Residue replacements in a minibinder against a trigger factor domain protein

The target is a trigger factor C-terminal domain-containing protein from Candidatus Woykebacteria, possibly a single domain of it. Its binding site is largely helical and mixes hydrophobic side chains with polar and charged ones.

Target sequence: MADLQKVIDTLKENNVKDEAIAEFVTDLSTLVAQKVQVELTSVLDTDEEMARLDALPDDEMKEQLAALYKEKTGKDIVDVTDEIVDGFVTGFLTEYHKQKLEEQK

Starting minibinder, 78 residues: EDEDEDEDLENLTDEELLARFVRLSYRDIQEEMRAIGPGDEEERRRYARLIRRLADRAEEAFDRAALDLVGRDRDRRR

Co-folded model of the target and the binder:
Amino acid sequence: MADLQKVIDTLKENNVKDEAIAEFVTDLSTLVAQKVQVELTSVLDTDEEMARLDALPDDEMKEQLAALYKEKTGKDIVDVTDEIVDGFVTGFLTEYHKQKLEEQK
Amino acid sequence: EDEDEDEDLENLTDEELLARFVRLSYRDIQEEMRAIGPGDEEERRRYARLIRRLADRAEEAFDRAALDLVGRDRDRRR
Repeated sequence: MADLQKVIDTLKENNVKDEAIAEFVTDLSTLVAQKVQVELTSVLDTDEEMARLDALPDDEMKEQLAALYKEKTGKDIVDVTDEIVDGFVTGFLTEYHKQKLEEQK
Repeated sequence: EDEDEDEDLENLTDEELLARFVRLSYRDIQEEMRAIGPGDEEERRRYARLIRRLADRAEEAFDRAALDLVGRDRDRRR
């Protein structure tokens, strides 16, 4: 969240309207949540794992999937979410500052 | 067959990629993997790689859209 504020501030500095910023934040939040879902499900390798999760109600399934992901990778959902957000923030700001440097010449 | 899904992803616009990706849910992924059936773990791994590619393509599309909000070099971006 704190790093996302840098992106929001950058958009404001470039006179992006509040409505567009709100839409951007909503879209980014959705994208991040979906990338988290893809990352977690990517560790499902075996029929046994699939059958076990498939038998569970949604809330229990998500909890067990996060536990399996942590067992296999050492990361929890907060770690994965932070990595995805940091990657986006870093990429956006890097490209933005690169473009800003070109304009100053 | 299996390669057709990859070609479909290549034909999607940025807006189509984002729309398809944001509707994807845990249950959709699990249902597709379950529909492949027991004993075909290789095909389930192939499906997992496909949805990871969809996620990567959707992020690229979103990155382009985010930079367009800044409005700096739109002509060079289009």

All structures and binding outcomes here come from computation, and none has been measured. Each variant is made from, and compared with, the best design so far, called the parent. Replacements are always in the binder.

1. R34H, in helix 3, is predicted to bind about as tightly as the starting design, which remains the parent. Histidine still rests against target Asp54 but gives up arginine's salt bridge, and some contacts elsewhere disappear. That ion pair appears to add little here.

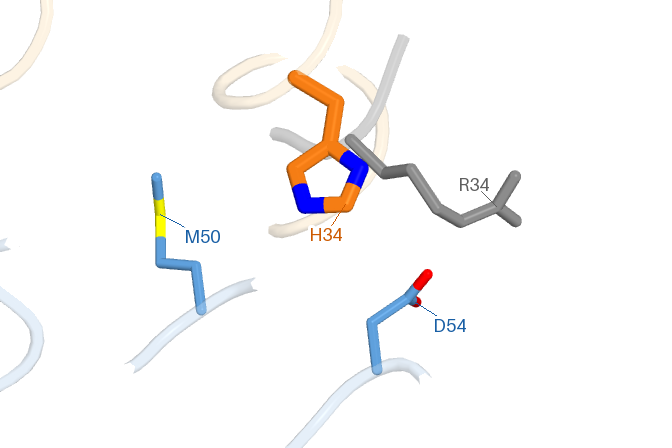
R34H near target Met50 and Asp54, with the old side chain gray, the new one orange and target residues blue. Each close-up shows one of several predicted models, with close polar atoms joined by dashes; some don't hold up in repeat predictions, and the text doesn't count them.

2. L69S, in helix 4, is predicted to bind more weakly and is dropped. Leucine lies against target Phe24, whereas the variant has no reliable bound model. A small, polar serine probably cannot cover the aromatic ring as leucine does.

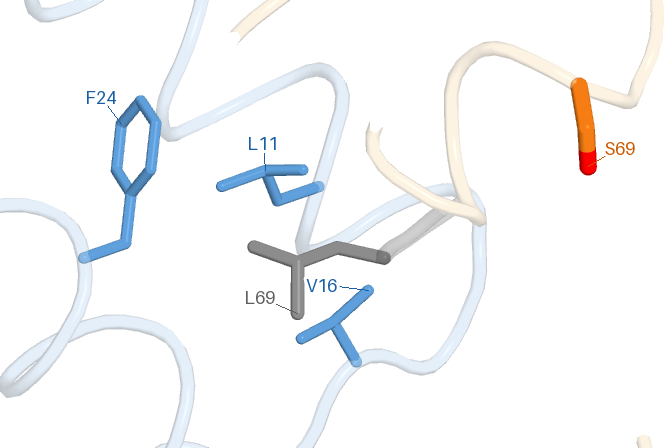
L69S laid onto the parent's pose, with target Leu11, Val16 and Phe24.

3. F21T with V70S weakens predicted binding, so the parent stays. In helix 2, binder Phe21 touches target Leu31, Gln34, Lys35 and Val38, while binder Val70 in helix 4 meets target Asn14 and Tyr96. Both replacements remove nonpolar surface, but the new contacts are uncertain and either could be responsible.

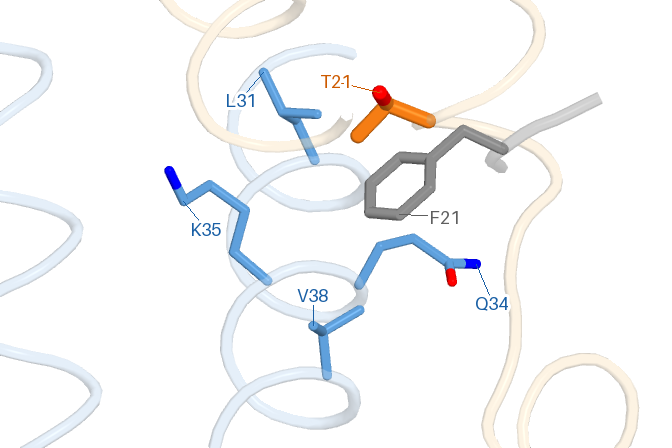
F21T beside target Leu31, Gln34, Lys35 and Val38.

4. R52Q, in helix 4, is predicted to bind more tightly and becomes the parent. Arginine's salt bridge to target Glu39 and hydrogen bond to Ser42 give way to a glutamine that only grazes target Val38 and Glu39. Elsewhere, binder Arg27 gains a salt bridge to target Asp54, and some packing is lost. These contacts do not readily explain the improvement.

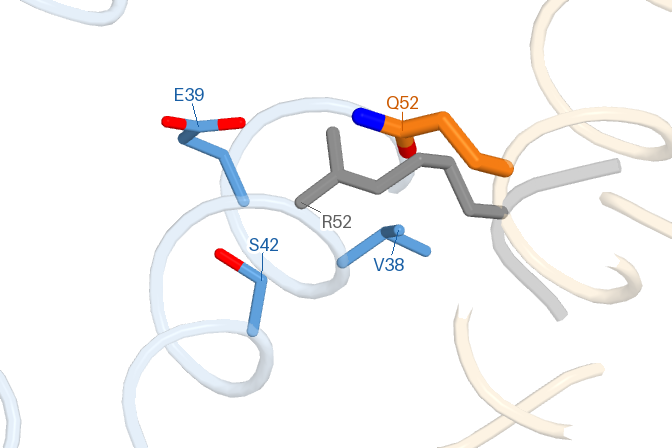
R52Q with target Val38, Glu39 and Ser42.

5. With I29T, in helix 3, the binder is predicted to bind more weakly, so isoleucine stays. It sits against target Thr41, while threonine's placement is uncertain. Both side chains are beta-branched, which suggests that isoleucine's greater reach and hydrophobicity matter.

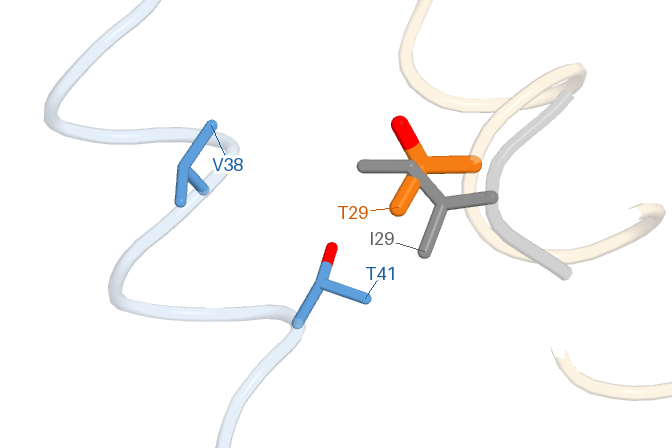
I29T near target Val38 and Thr41.

6. L67E, in helix 4, is predicted to bind far more weakly and is discarded. Leucine contacts target Phe92 and Glu95. The variant cannot be placed with confidence, but a carboxylate would plausibly both spoil the packing on the ring and repel the target's glutamate.

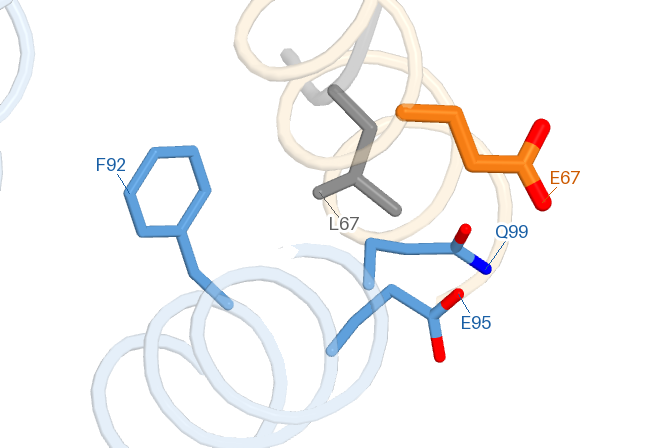
L67E facing target Phe92, Glu95 and Gln99.

7. Combining A66I and L69I in helix 4 makes predicted binding much weaker, and neither is kept. Binder Ala66 fits against target Phe24 and Phe92, and binder Leu69 against target Val16 and Phe24. Isoleucine may crowd the first position or have an unsuitable shape for the second, though no dependable complex emerges to show this.

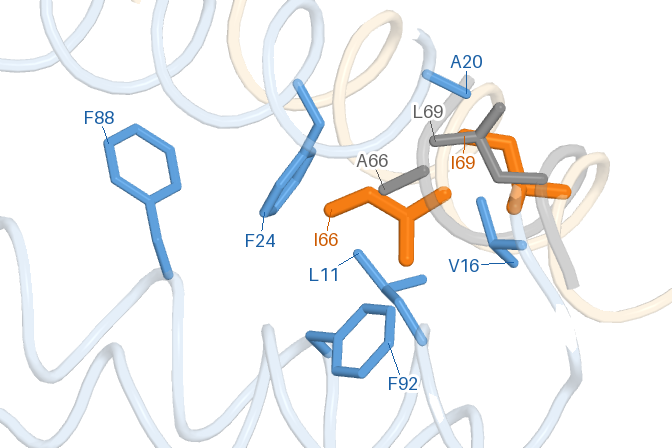
A66I and L69I among target Val16, Phe24, Phe88 and Phe92.

8. The variant carrying Q30E and F62Y is predicted to bind far more weakly and is set aside. Binder Gln30 in helix 3 brushes target Met50, Leu53 and Asp54, while binder Phe62 in helix 4 nestles among target Phe24, Asp27, Leu28, Leu31 and Phe88. With the new pose uncertain, a buried tyrosine hydroxyl and repulsion between glutamate and target Asp54 are both possible causes.

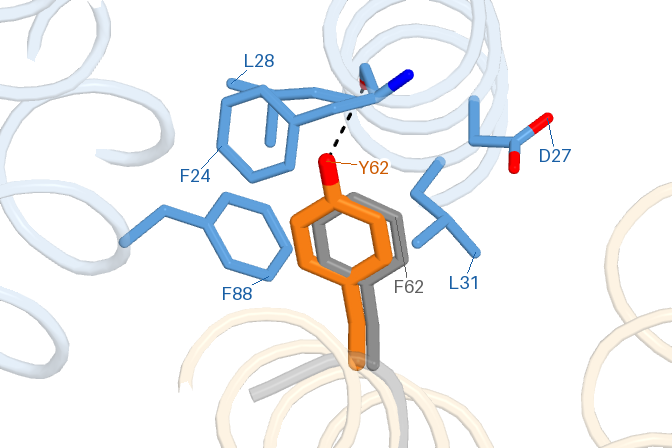
F62Y with target Phe24, Asp27, Leu28, Leu31 and Phe88.

9. F62Q plus V70I brings a large loss in predicted binding and is not retained. Glutamine would put a polar amide into the mostly hydrophobic pocket of binder Phe62, and isoleucine would add bulk where valine meets target Asn14, Phe92 and Tyr96. Losing the ring is a plausible cause, but the effects are not separated and the pose is unreliable.

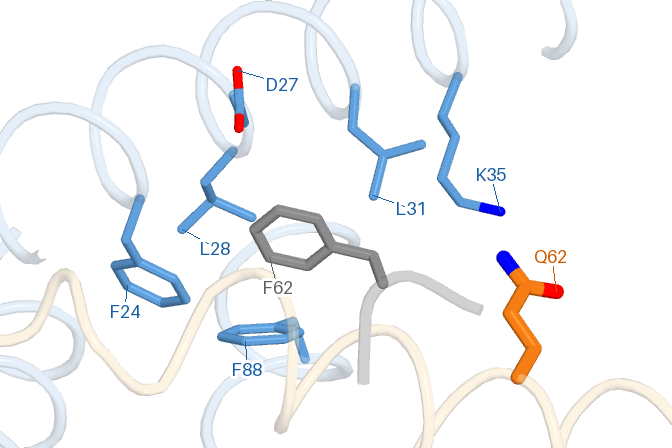
F62Q laid onto the parent's pose, with target Phe24, Leu28, Leu31 and Phe88.

10. I51V, in helix 4, leaves predicted binding essentially unchanged, and the parent stands. Valine touches target Val38 just as isoleucine does, so the missing carbon seems dispensable. Elsewhere, binder Tyr26 gains a backbone hydrogen bond to target Gln37, and binder Arg27 loses its bridge to target Asp54.

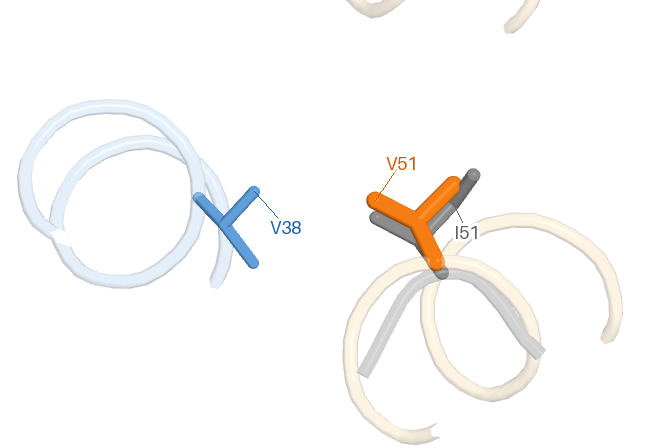
I51V next to target Val38.

11. F21S together with I29T is predicted to bind far more weakly and is rejected. The parent's phenylalanine packs around target Leu31 and Lys35, and its isoleucine on target Thr41; the variant's contacts are unresolved. Because I29T alone costs less in the same parent, removing the ring probably adds a penalty of its own.

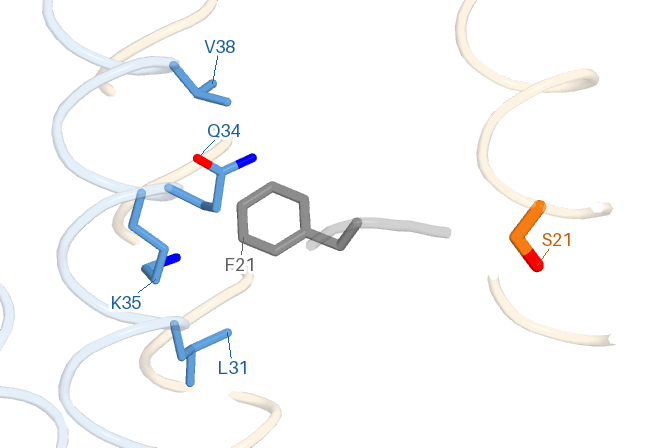
F21S laid onto the parent's pose, with target Leu31, Gln34, Lys35 and Val38.

12. E59F, in helix 4, is predicted to bind more tightly and is carried forward. Glutamate forms a salt bridge with target Lys35, whereas phenylalanine lies against that lysine and reaches target Leu31, Val32, Ile84 and Phe88. Covering this hydrophobic patch apparently outweighs both the ion pair and the contacts lost elsewhere as the binder shifts.

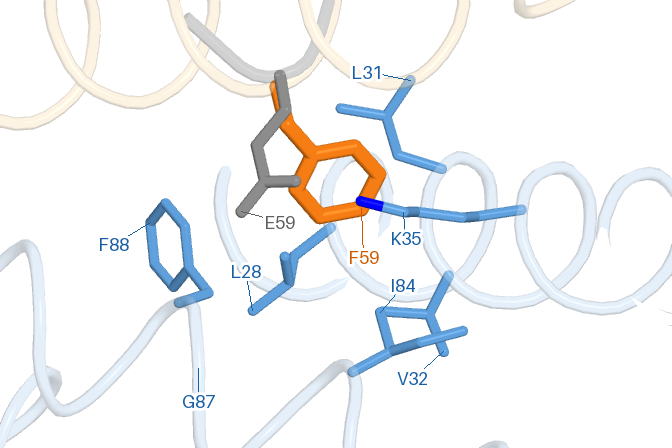
E59F among target Leu31, Val32, Lys35, Ile84 and Phe88.

13. N11A, in helix 1, makes no clear difference to predicted binding and is not adopted. The pose moves, but neither asparagine nor alanine holds a lasting contact with the target, consistent with a position outside the interface.

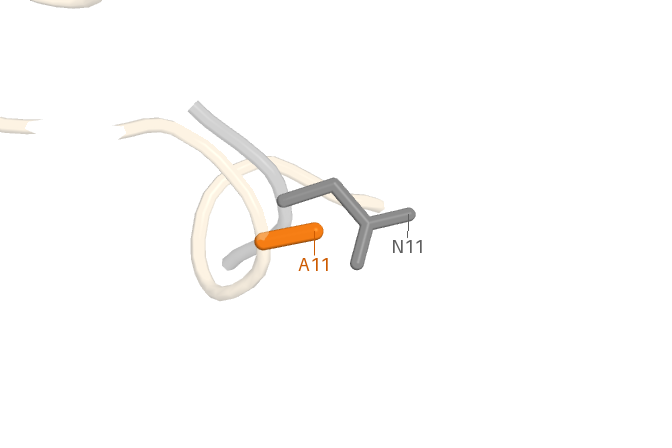
N11A, with no target residue close enough to draw.

14. Predicted binding is far weaker with F21P and I29L, so the parent is unchanged. Binder Phe21 provides both packing and a backbone hydrogen bond to target Gln34, and binder Ile29 covers target Thr41. Proline removes the ring and may distort helix 2, while leucine branches differently from isoleucine. No trustworthy pose results, and neither replacement can be singled out.

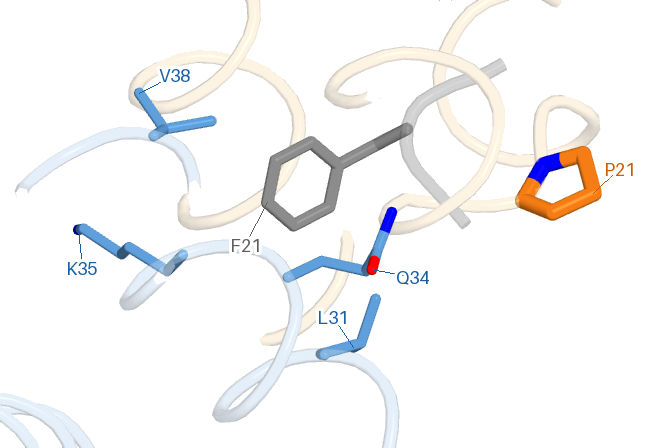
F21P laid onto the parent's pose, with target Leu31, Gln34, Lys35 and Val38.

15. V22A with R76P is predicted to bind much like the parent, which is retained. In helix 2, alanine loses valine's contact with target Thr30 but keeps the backbone hydrogen bond to target Gln34. The binder shifts and its Phe21 regains target Val38, perhaps compensating. Binder loop position 76 has no stable contact before or after.

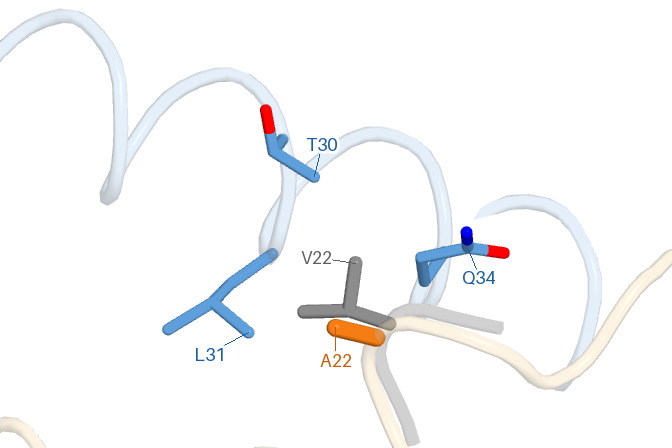
V22A near target Thr30, Leu31 and Gln34.

16. Q30I and D63A together tighten predicted binding, and both enter the parent. Where glutamine only skims the surface, isoleucine settles among target Leu44, Met50, Leu53, Asp54 and Met61. Binder position 63 in helix 4 stays in marginal contact with target Phe88 and Phe92. As the pose adjusts, binder Arg27 gains a salt bridge to target Asp54 and hydrogen bonds to the target backbone at Asp54 and Leu56. The new hydrophobic packing may explain the gain, but removing a charge near aromatic rings could also help.

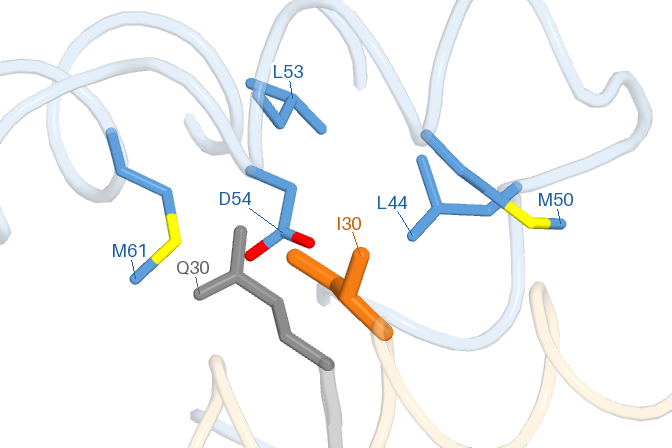
Q30I with target Leu44, Met50, Leu53, Asp54 and Met61.

17. P38A leaves predicted binding about level and is not taken up. In this binder loop, both proline and alanine make only glancing contact with target Asp47, so there seems little to gain or lose.

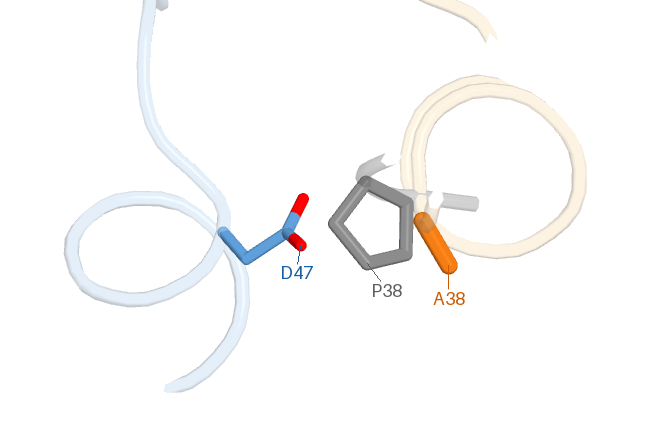
P38A beside target Asp47.

18. The helix 4 pair A48M and I51L is predicted to bind more tightly and becomes the parent. Alanine has no consistent target contact, but the longer methionine reaches target Thr41 and Ser42. Leucine preserves isoleucine's contact with target Val38, although binder Gln52 loses its own. Methionine's reach is a reasonable explanation, but neither replacement is tested alone.

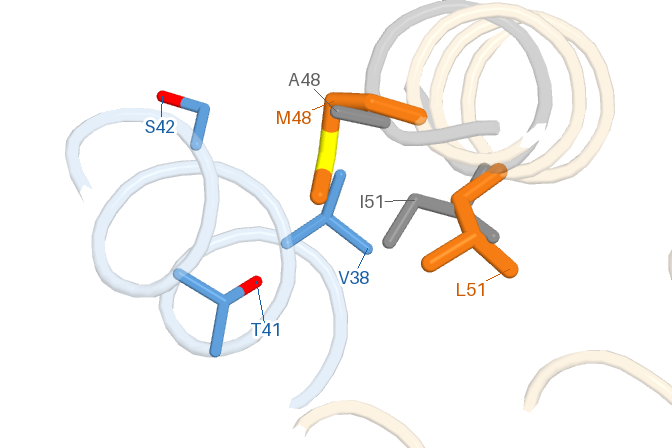
A48M and I51L along target Val38, Thr41 and Ser42.

19. E1P with L24V is predicted to bind about as well as the parent, and neither is kept. The binder's first residue has no persistent contact in either form. At binder loop position 24, valine keeps the backbone hydrogen bond to target Gln34 but loses the one to Gln37. A new contact between binder Ile29 and target Val38 may offset this.

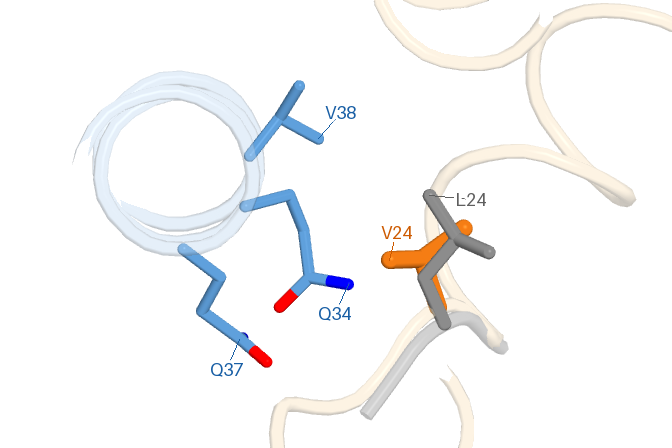
L24V near target Gln34, Gln37 and Val38.

The best design is variant 18, which carries Q30I, A48M, I51L, R52Q, E59F and D63A and is predicted to bind far more tightly than the start.

Final sequence: EDEDEDEDLENLTDEELLARFVRLSYRDIIEEMRAIGPGDEEERRRYMRLLQRLADRAFEAFARAALDLVGRDRDRRR

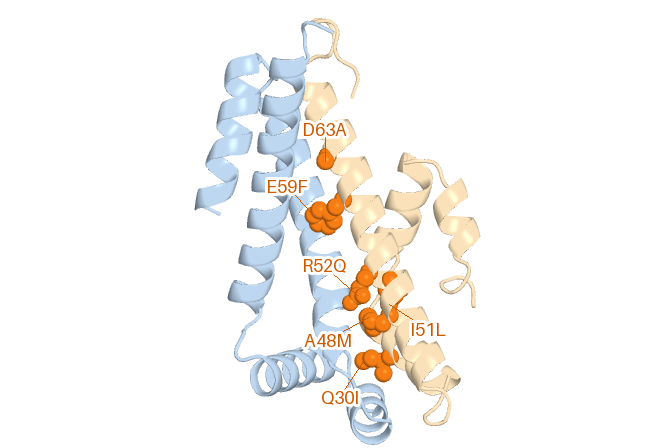
The final complex, with the target pale blue, the binder pale orange and side chains that differ from the start as orange spheres.

The predictions favor a binder that covers the target's nonpolar patches with well-fitted side chains. Phenylalanines at binder positions 21, 59 and 62 surround target Leu31. Binder Ala66, Leu67, Leu69 and Val70 extend that surface over target Val16, Phe24, Phe92 and Tyr96. Binder Ile29, Ile30, Met48 and Leu51 supply hydrophobic packing from target Val38 to Met61.

Polar contacts complete the modelled interface: binder Arg27, Arg34 and Arg44 pair with target aspartates, and the binder backbone hydrogen-bonds to target Gln34 and Gln37. Yet the salt bridges from binder positions 34, 52 and 59 can be exchanged without predicted loss. The predictions argue against polar or charged replacements at binder positions 21, 29, 67 and 69. On the less certain evidence of paired replacements, they also discourage altering binder Phe62 or enlarging Ala66.